# Antibody substitutions at the surface of an XRE family regulator

The binder covered a helical face of an XRE family transcriptional regulator from Eubacteriales, where alanines lie among basic residues, together with the acidic C-terminal tail and the edge of a neighbouring helix. All structures and outcomes described here were computed; none was measured.

Target: MAKPLAPDGTKNLAGSRIRALRKARGLSQEELMRDLQLRGFDSERGVIKRMENGTRFVCDTELKIIAEYFGVSYDFLIEGEEEE

Starting antibody Fv: VH: QVQLLESGGKLVKPGGSLRLSCAASGFTVKHYFMIWIRQAPGKGLEWISYIFPFIHKKIYADSLMGRFTISRDNAKNSLYLQMNSLRTEDTAVYYCAREGNGDDDSDDSQLGFDHWGQGTLVTVSS VL: DIVMTQSPLSLPVTPGEPASISCRSSQSLSESDRYSLLEWYLQKPGQSPQLLIYLDSNRASGVPDRFSGSGSGTDFTLKISRVEAEDAGVYYCMQLYQSRYTFGGGTKVEIK

Folding the sequences together gives this model.
Amino acid sequence: MAKPLAPDGTKNLAGSRIRALRKARGLSQEELMRDLQLRGFDSERGVIKRMENGTRFVCDTELKIIAEYFGVSYDFLIEGEEEE
Amino acid sequence: QVQLLESGGKLVKPGGSLRLSCAASGFTVKHYFMIWIRQAPGKGLEWISYIFPFIHKKIYADSLMGRFTISRDNAKNSLYLQMNSLRTEDTAVYYCAREGNGDDDSDDSQLGFDHWGQGTLVTVSS
Amino acid sequence: DIVMTQSPLSLPVTPGEPASISCRSSQSLSESDRYSLLEWYLQKPGQSPQLLIYLDSNRASGVPDRFSGSGSGTDFTLKISRVEAEDAGVYYCMQLYQSRYTFGGGTKVEIK
């Protein structure tokens, strides 16, 4: 049985926002990985790349760590944007 | 299907102001890093500025900070570059570009400026 | 800022022969995984630039496999295994380290 995908055919909704937030802080993907691992993120090499490009699922426990790390709401990560 | 079209380039006098526009079609501007790049006649490429998707962060090349302002109008799906205090050195073709956000399903993402407009010429001359 | 130096400035090439273009950065562009934050662009005469290579060695969509990128640290190379007439133009490397962009000065490839 196929796993559910986002409407655009990717495996997650948050990836492009994670990329924007990471680049806004001037972090490399590896630097972000190290910072998230310090907060209990259990991951292997390349996970940030695959989350950001939408080829990896992001579960709710991972979203929680990411939201806390960046100081943003879950709503922002999934569908939010700053007002224009 | 993705297209970018710059407009607004013209002859202006030194000290003048000009706003360039970049109309996008085939994608939603607010979801992408959007970039301005210029090329003086017979010279190489020079990055000017970019604007973040989803947030109000903007980054400028150091030499141009304070004179140029990047902005986005999400309702018109357009990118802008406001240029003030223009100098003869600002004479160039101005390109807008989109940075890809790596949405294929390989373990590599396609990044880089994957789509460019055809450019608009700004001439700053007495 | 990171300075990008390309050589040669001009490269005349006979059709069917290989070509090699060098790009050097003033500081390392390596991530600590296996890629560097370097891209290659081609600007054909009278056209906008187009992406050839991203993340130092990955070909962009539609780019022929005769183009290859390699290198690490501060030294990078774009190779064309057999140059064709349509490959004429100016090649630029670009770094994107630390969320900033710098282009090299360009290498003009001319087909003889």
């Amino acid at each position: 049985m196929a796993k559910p995908l986002a409407p655009d055919g990717t495996k997650n909704l948050a990836g492009s926002r994670i990329r924007a937030l990471r680049k806004a802080r001037g972090l490399s993907q590896e630097e972000l990985m190290r910072d998230l691992q310090l907060r209990g993120f259990d991951s292997e090499r390349g996970v940030i790349k695959r989350m950001e490009n939408g080829t990896r699922f992001v579960c709710d426990t991972e979203l929680k760590i990411i939201a806390e790390y960046f100081g943003v709401s879950y709503d922002f990560l999934i569908e939010g944007e700053e007002e224009e | 299907q993705v297209q970018l079209l710059e407009s607004g380039g013209k002859l202006v006098k030194p000290g003048g102001s000009l706003r360039l526009s970049c109309a996008a079609s085939g994608f939603t501007v607010k979801h992408y890093f959007m970039i301005w790049i210029r090329q003086a006649p017979g010279k190489g490429l020079e990055w000017i500025s970019y604007i973040f998707p989803f947030i109000h962060k903007k980054i400028y090349a150091d030499s141009l900070m304070g004179r140029f302002t990047i902005s986005r109008d999400n309702a018109k799906n357009s990118l802008y570059l406001q240029m003030n205090s223009l100098r003869t050195e600002d004479t160039a073709v101005y390109y807008c570009a989109r940075e890809g956000n790596g949405d294929d399903d390989s373990d590599d993402s396609q990044l880089g400026f994957d789509h460019w407009g055809q450019g608009t010429l700004v001439t700053v001359s007495s | 800022d990171i300075v990008m130096t390309q050589s040669p400035l001009s490269l005349p090439v006979t059709p069917g022969e290989p070509a090699s273009i060098s790009c050097r950065s003033s500081q390392s562009l390596s991530e600590s995984d296996r890629y560097s934050l370097l891209e290659w662009y081609l600007q054909k005469p009278g056209q906008s630039p187009q992406l050839l290579i991203y993340l130092d060695s990955n070909r962009a969509s539609g780019v022929p496999d005769r183009f290859s990128g390699s290198g690490s640290g501060t030294d990078f190379t774009l190779k064309i295994s057999r140059v064709e007439a349509e490959d004429a133009g100016v090649y630029y490397c670009m770094q994107l380290y630390q969320s900033r962009y710098t282009f090299g000065g360009g290498t003009k490839v001319e087909i003889k």

Numbering is sequential along each chain. H: and L: mark the binder's heavy and light chains; target residues have no prefix.

Initially, H:F33, H:F52 and H:P53 packed around A20, while H:E99 formed salt bridges with R19 and K23. CDR-H2 ran along the tail, and CDR-L1 met Q29 and E30. A script chose the substitutions, and each variant was compared with the parent sequence, the best design up to that point.

## 1. H:D104Q + L:E31N

H:D104Q + L:E31N ranked far worse than the parent sequence. H:D104 in CDR-H3 had no persistent contact, and L:E31 in CDR-L1 only grazed S28, Q29 and E30. Both substitutions removed a negative charge, and the variant could not be placed reliably. The sparse original contacts did not explain this.

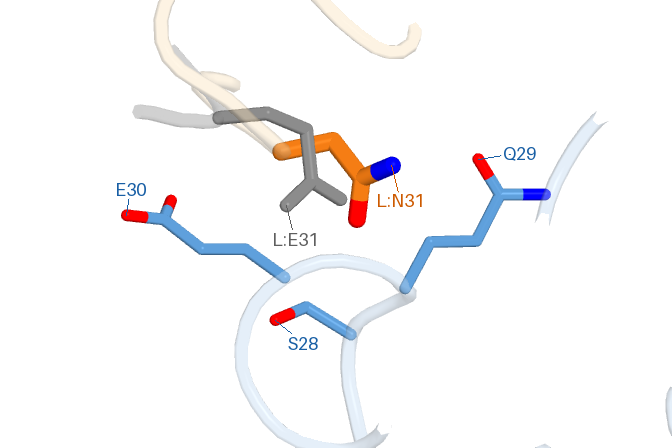
L:E31N beside S28, Q29 and E30, with the old side chain gray, the new one orange and target residues blue. Here and below, any dashes link polar atoms that lie close in one sampled model; the text goes by what most predictions agree on, which may be fewer bonds.

## 2. L:D33Y

Predicted affinity decreased sharply with L:D33Y. The CDR-L1 aspartate had lain at the fringe of E30 and R45, and tyrosine gave no dependable binding mode. Losing a negative charge near R45, or adding a bulky ring, may have been responsible.

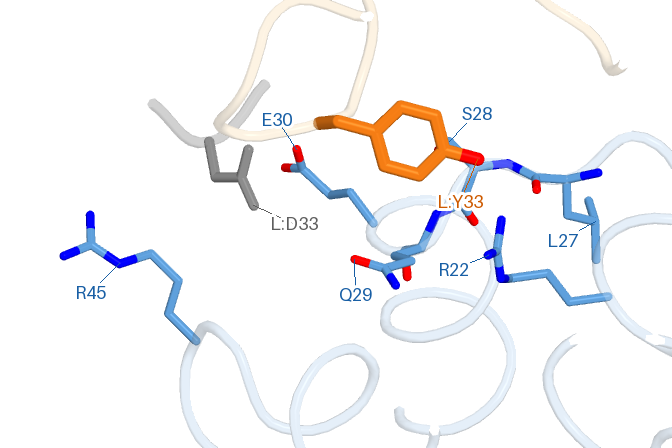
L:D33Y overlaid on the earlier pose, near Q29, E30 and R45.

## 3. H:D108P + L:D33T

H:D108P + L:D33T scored far below the parent sequence, and its placement was uncertain. H:D108 had no lasting target contact, but proline could have constrained CDR-H3. Threonine removed the charge near R45 without tyrosine's bulk, though its effect was not isolated.

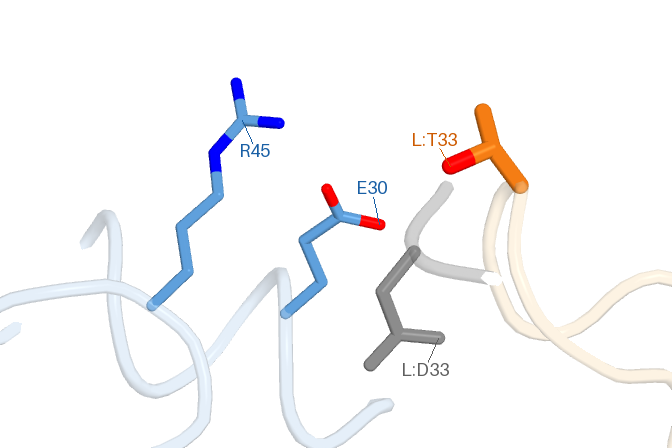
L:D33T beside E30 and R45.

## 4. H:P53G + H:L111S

The pair H:P53G + H:L111S was predicted to be strongly deleterious. H:P53 in CDR-H2 had packed against A20, and H:L111 in CDR-H3 had brushed R19. No reliable complex emerged. Both substitutions removed nonpolar surface, and glycine may also have loosened its loop.

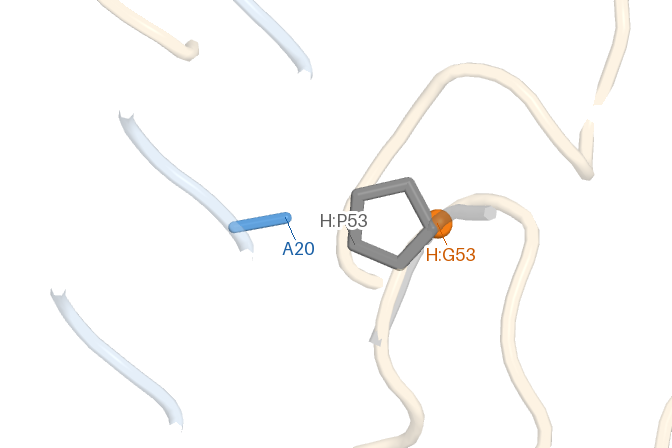
H:P53G overlaid on the earlier pose, beside A20.

## 5. H:F54Q + H:H56Y

H:F54Q + H:H56Y was predicted to bind much worse. H:F54 had rested against S16, R17 and E81, and H:H56 along E82 to E84; both hydrogen-bonded to E82 through their backbones. The variant's orientation was unresolved, perhaps because these side chains had helped align CDR-H2 with the tail.

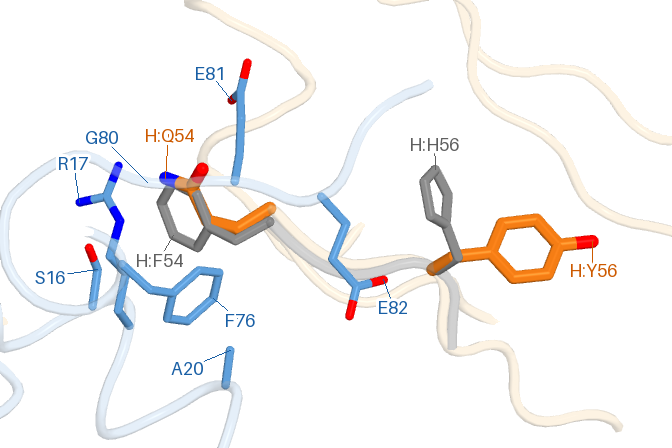
H:F54Q + H:H56Y overlaid on the earlier pose, near S16, R17, E81 and E82.

## 6. H:D104E

H:D104E was predicted to be neutral. The aspartate had no regular partner, and the longer glutamate only skimmed D8 and T10. This conservative change kept the charge and apparently offered little new interaction. It was not retained.

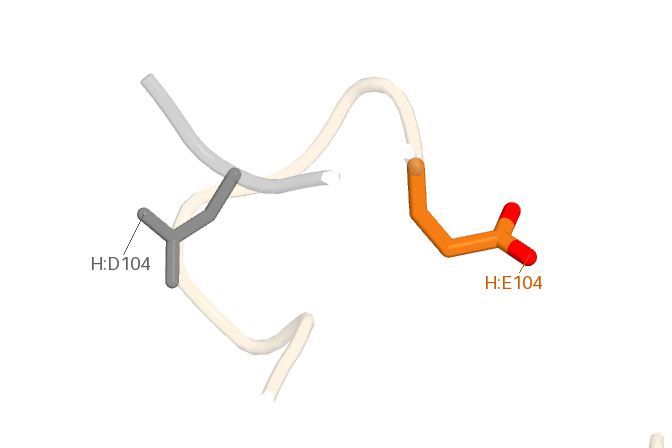
H:D104E with the old binder overlaid on the new pose, and no target residue close enough to draw.

## 7. H:F33W + H:G102D

With H:F33W + H:G102D, predicted affinity decreased greatly. H:F33 in CDR-H1 had fitted against R19, A20 and K23, while H:G102 in CDR-H3 had minimal contact with N53. No trustworthy pose was obtained. Tryptophan may have crowded the helix, or aspartate may have restricted the loop.

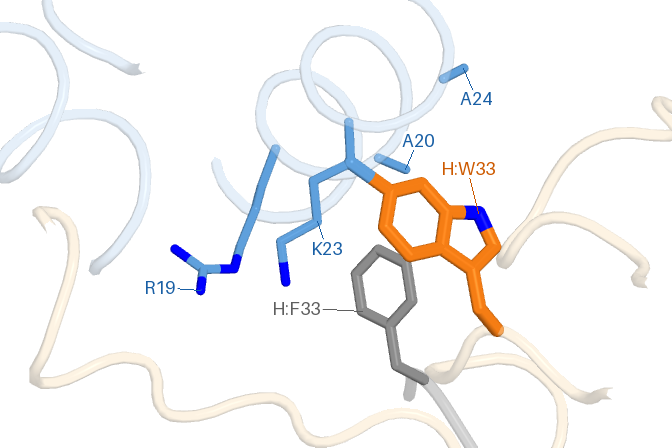
H:F33W beside R19, A20, K23 and A24.

## 8. H:K57E + H:L111W

H:K57E + H:L111W ranked far worse. H:K57 in CDR-H2 had leaned on A24, and H:L111 had just reached R19; the new contacts could not be established. Charge reversal in the loop facing the acidic tail and extra bulk near R19 were both plausible causes.

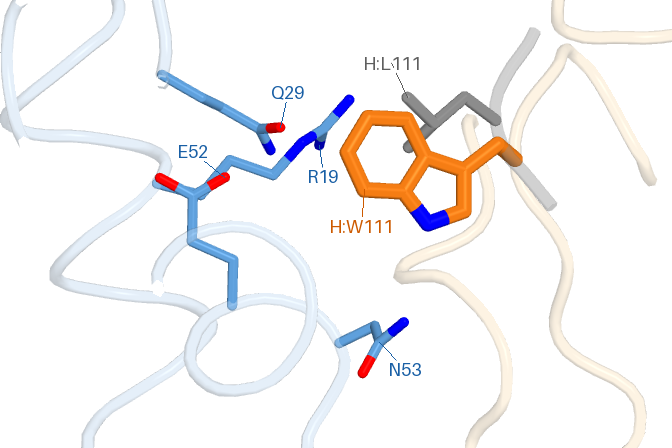
H:L111W near R19, Q29, E52 and N53.

## 9. L:S32L

L:S32L was predicted to bind worse. The CDR-L1 serine had hydrogen-bonded to E30, which a leucine side chain cannot do, and the variant lacked a well-defined pose. A larger, nonpolar group probably suited this charged edge poorly.

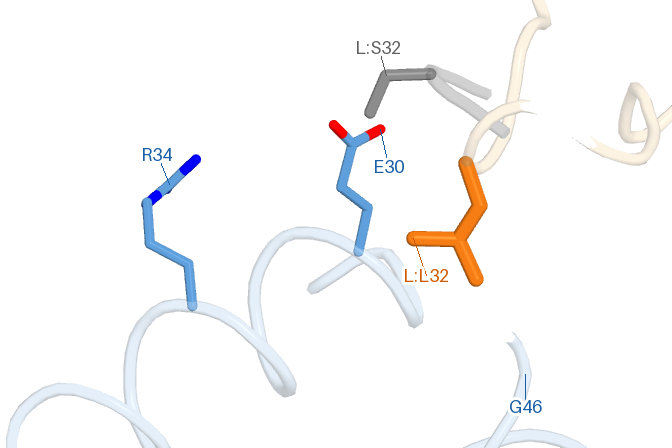
L:S32L near E30, R34 and G46.

## 10. H:D105T + L:S32N

H:D105T + L:S32N scored level with the parent sequence and was not kept. Neither residue at H:105 engaged the target consistently. L:N32 lost the hydrogen bond to E30 and only grazed Q29 and E30, while H:F54 gained packing against F76. The serine's hydrogen bond thus seemed dispensable in this combination.

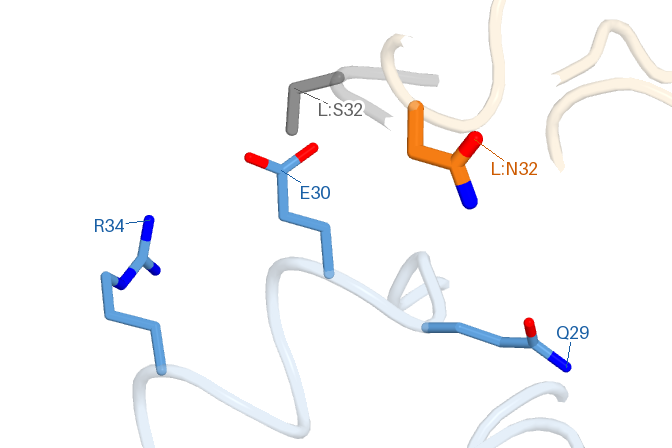
L:S32N near Q29, E30 and R34.

## 11. H:F33H

On its own, H:F33H was predicted to be highly deleterious. The phenyl ring had covered A20 and the flanking R19 and K23, whereas histidine yielded no credible placement. A smaller, more polar ring probably matched the alanine methyl and the aliphatic stems of the basic residues less well.

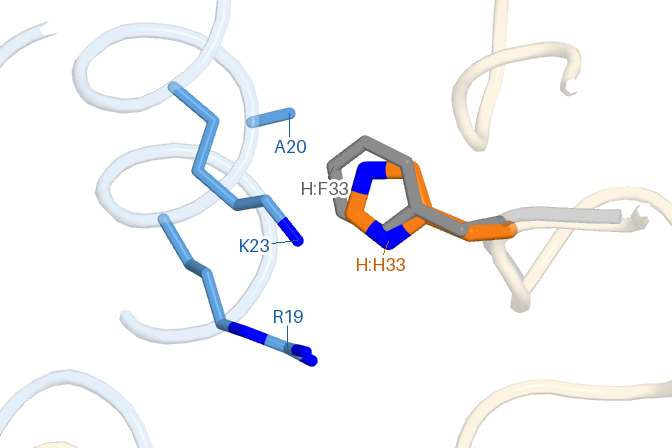
H:F33H overlaid on the earlier pose, beside R19, A20 and K23.

## 12. H:F33Y

H:F33Y scored far below the parent sequence. Adding just a hydroxyl to the ring that lay against R19, A20 and K23 left the pose uncertain. Together with the histidine and tryptophan variants, this suggested a snug site with little tolerance for polar atoms.

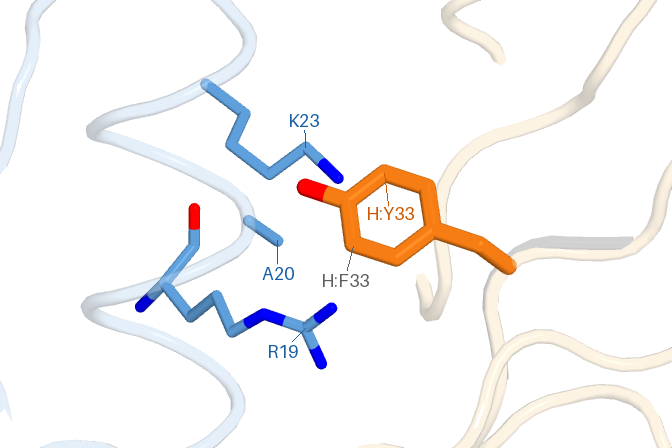
H:F33Y overlaid on the earlier pose, beside R19, A20 and K23.

## 13. H:H56R + H:D103N

H:H56R + H:D103N ranked better and became the parent sequence. Like histidine, H:R56 packed along E82 to E84 and hydrogen-bonded to E82 and the E83 backbone. H:103 in CDR-H3 stayed in marginal contact with N53. The unchanged contacts did not explain the gain, but both substitutions made the binder more positive, which may have suited the acidic tail.

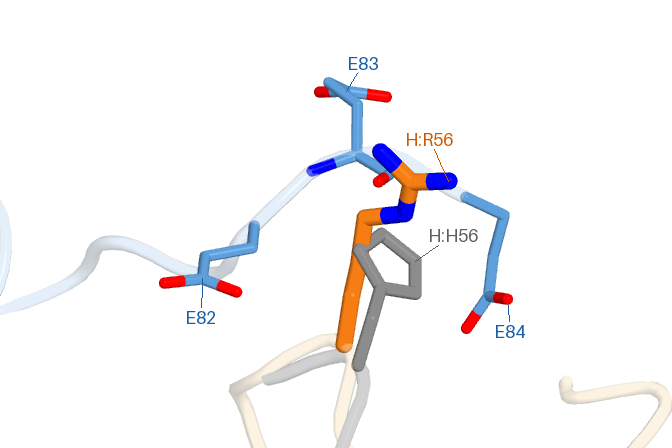
H:H56R beside E82, E83 and E84.

## 14. H:K30R

Predicted affinity increased with H:K30R, which was carried forward. In this parent sequence, the CDR-H1 lysine only just reached E81. Arginine packed against E81, formed salt bridges with E81 and E84, and hydrogen-bonded to the E82 backbone. Its broad guanidinium group probably helped it engage several tail residues at once.

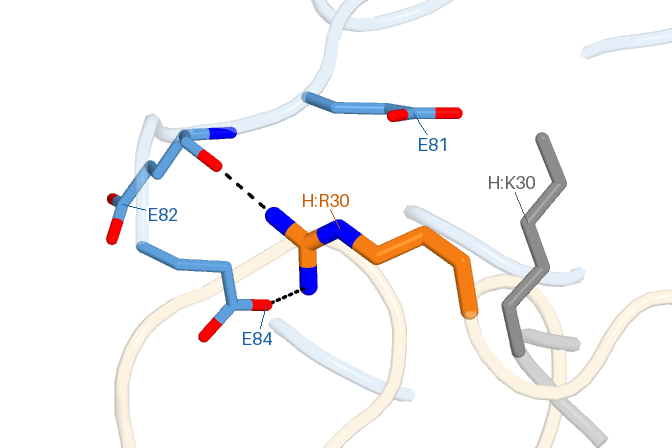
H:K30R beside E81, E82 and E84.

## 15. H:Q110N

H:Q110N ranked worse. Neither glutamine nor the shorter asparagine made a sustained target contact at this CDR-H3 position, so the contacts offered no explanation. An effect on loop shape was possible.

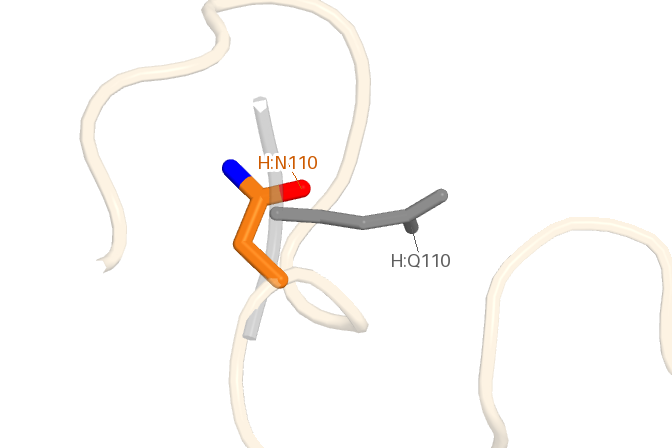
H:Q110N, with no target residue close enough to draw.

## 16. H:V29I + H:R56H

H:V29I + H:R56H was predicted to be deleterious. Neither residue at H:29 contacted the target consistently, and the restored histidine lost arginine's contacts with E83. Although H:F54 gained packing against E81, H:R30 lost its own, along with its bonds to E82 and E84. This fitted a preference for arginine at H:56, though isoleucine could also have disturbed neighbouring H:R30.

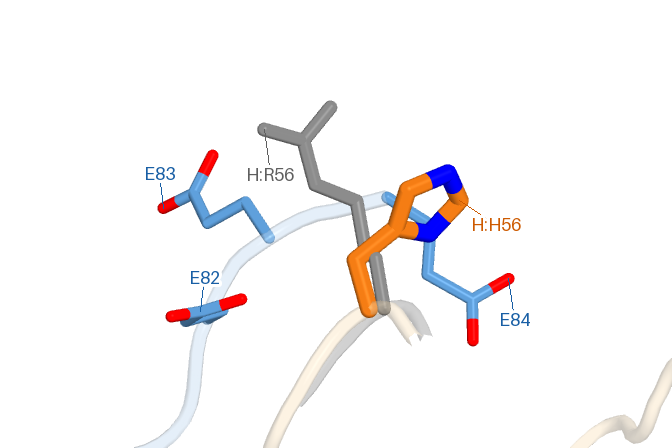
H:R56H beside E82, E83 and E84.

## 17. L:S32H

L:S32H scored below the parent sequence, in which the serine only brushed E30. Histidine hydrogen-bonded to the target's R34, L:Y101 bonded to K23, and H:F54 packed against E81. However, L:D33 lost a salt bridge with R45, and L:Y35 its hydrogen bond to Q29. As with leucine, extra bulk may have unsettled CDR-L1.

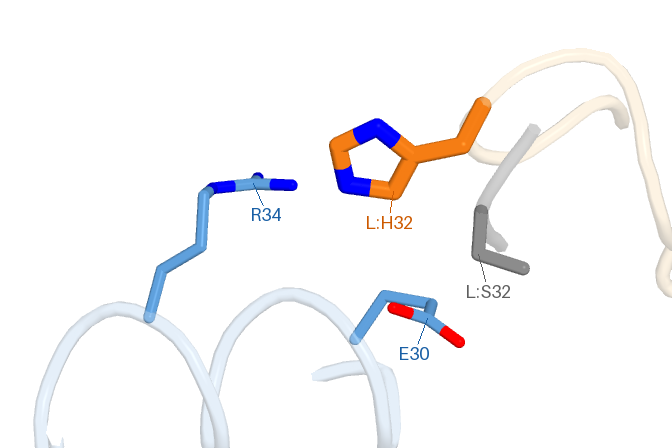
L:S32H near the target's E30 and R34, with the old binder overlaid on the new pose.

## 18. H:N101T + L:E31K

H:N101T + L:E31K was predicted to bind better and was retained. H:N101 in CDR-H3 had skimmed S16, E52 and N53; threonine had no stable partner. L:E31 had packed against S28 and hydrogen-bonded to the Q29 backbone, whereas L:K31 bonded to the G26 backbone and formed a salt bridge with the target's E31.

The pose shifted: H:Y50 bonded to K23 and H:F54 packed against E81, while H:R30 approached the like-charged R17 and lost its E81 packing and its bonds to E82 and E84. Charge reversal beside an acidic patch plausibly helped, but neither substitution was tested alone.

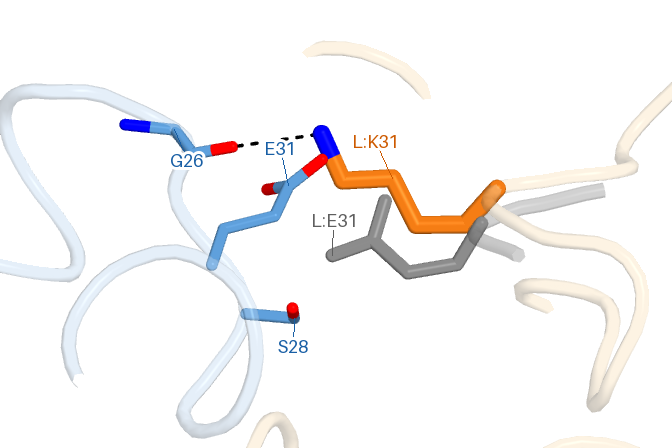
L:E31K near the target's G26, S28 and E31, with the old binder overlaid on the new pose.

## The final design and the target's preferences

The best design carried H:K30R + H:H56R + H:N101T + H:D103N + L:E31K. It ranked far better than the start, with a confidently predicted interface.

Final sequence: VH: QVQLLESGGKLVKPGGSLRLSCAASGFTVRHYFMIWIRQAPGKGLEWISYIFPFIRKKIYADSLMGRFTISRDNAKNSLYLQMNSLRTEDTAVYYCAREGTGNDDSDDSQLGFDHWGQGTLVTVSS VL: DIVMTQSPLSLPVTPGEPASISCRSSQSLSKSDRYSLLEWYLQKPGQSPQLLIYLDSNRASGVPDRFSGSGSGTDFTLKISRVEAEDAGVYYCMQLYQSRYTFGGGTKVEIK

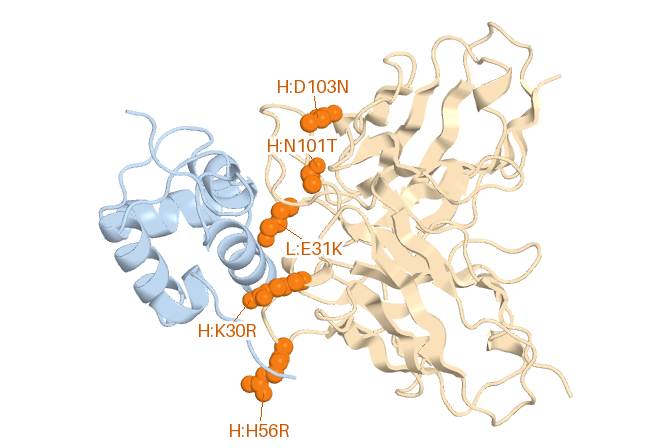
The final complex, with the target pale blue, the binder pale orange and side chains differing from the start as orange spheres.

On the helical face, the predictions favored phenylalanine at H:33 against R19, A20 and K23; even tyrosine was strongly disfavored. H:F52, H:P53 and H:F54 extended this nonpolar packing, and the acidic H:E99 paired with R19 and K23. CDR-H3 also hydrogen-bonded to R22, Q29 and K49 in the final model. None of these supporting contacts was probed in isolation.

At the acidic patches, the predictions favored long, basic side chains: arginine at H:30 for E81 and, on evidence from paired substitutions, arginine at H:56 along the tail and lysine at L:31 for the target's E31. H:K58 and L:R34 added salt bridges with E84 and E30.

The predictions argued against polar or larger rings at H:33, bulky residues at L:32, replacing the aspartate at L:33, and shortening H:Q110. Overall, they favored a closely fitted nonpolar centre over A20, an acidic partner for the basic residues beside it, and positive charges directed at the outlying glutamates.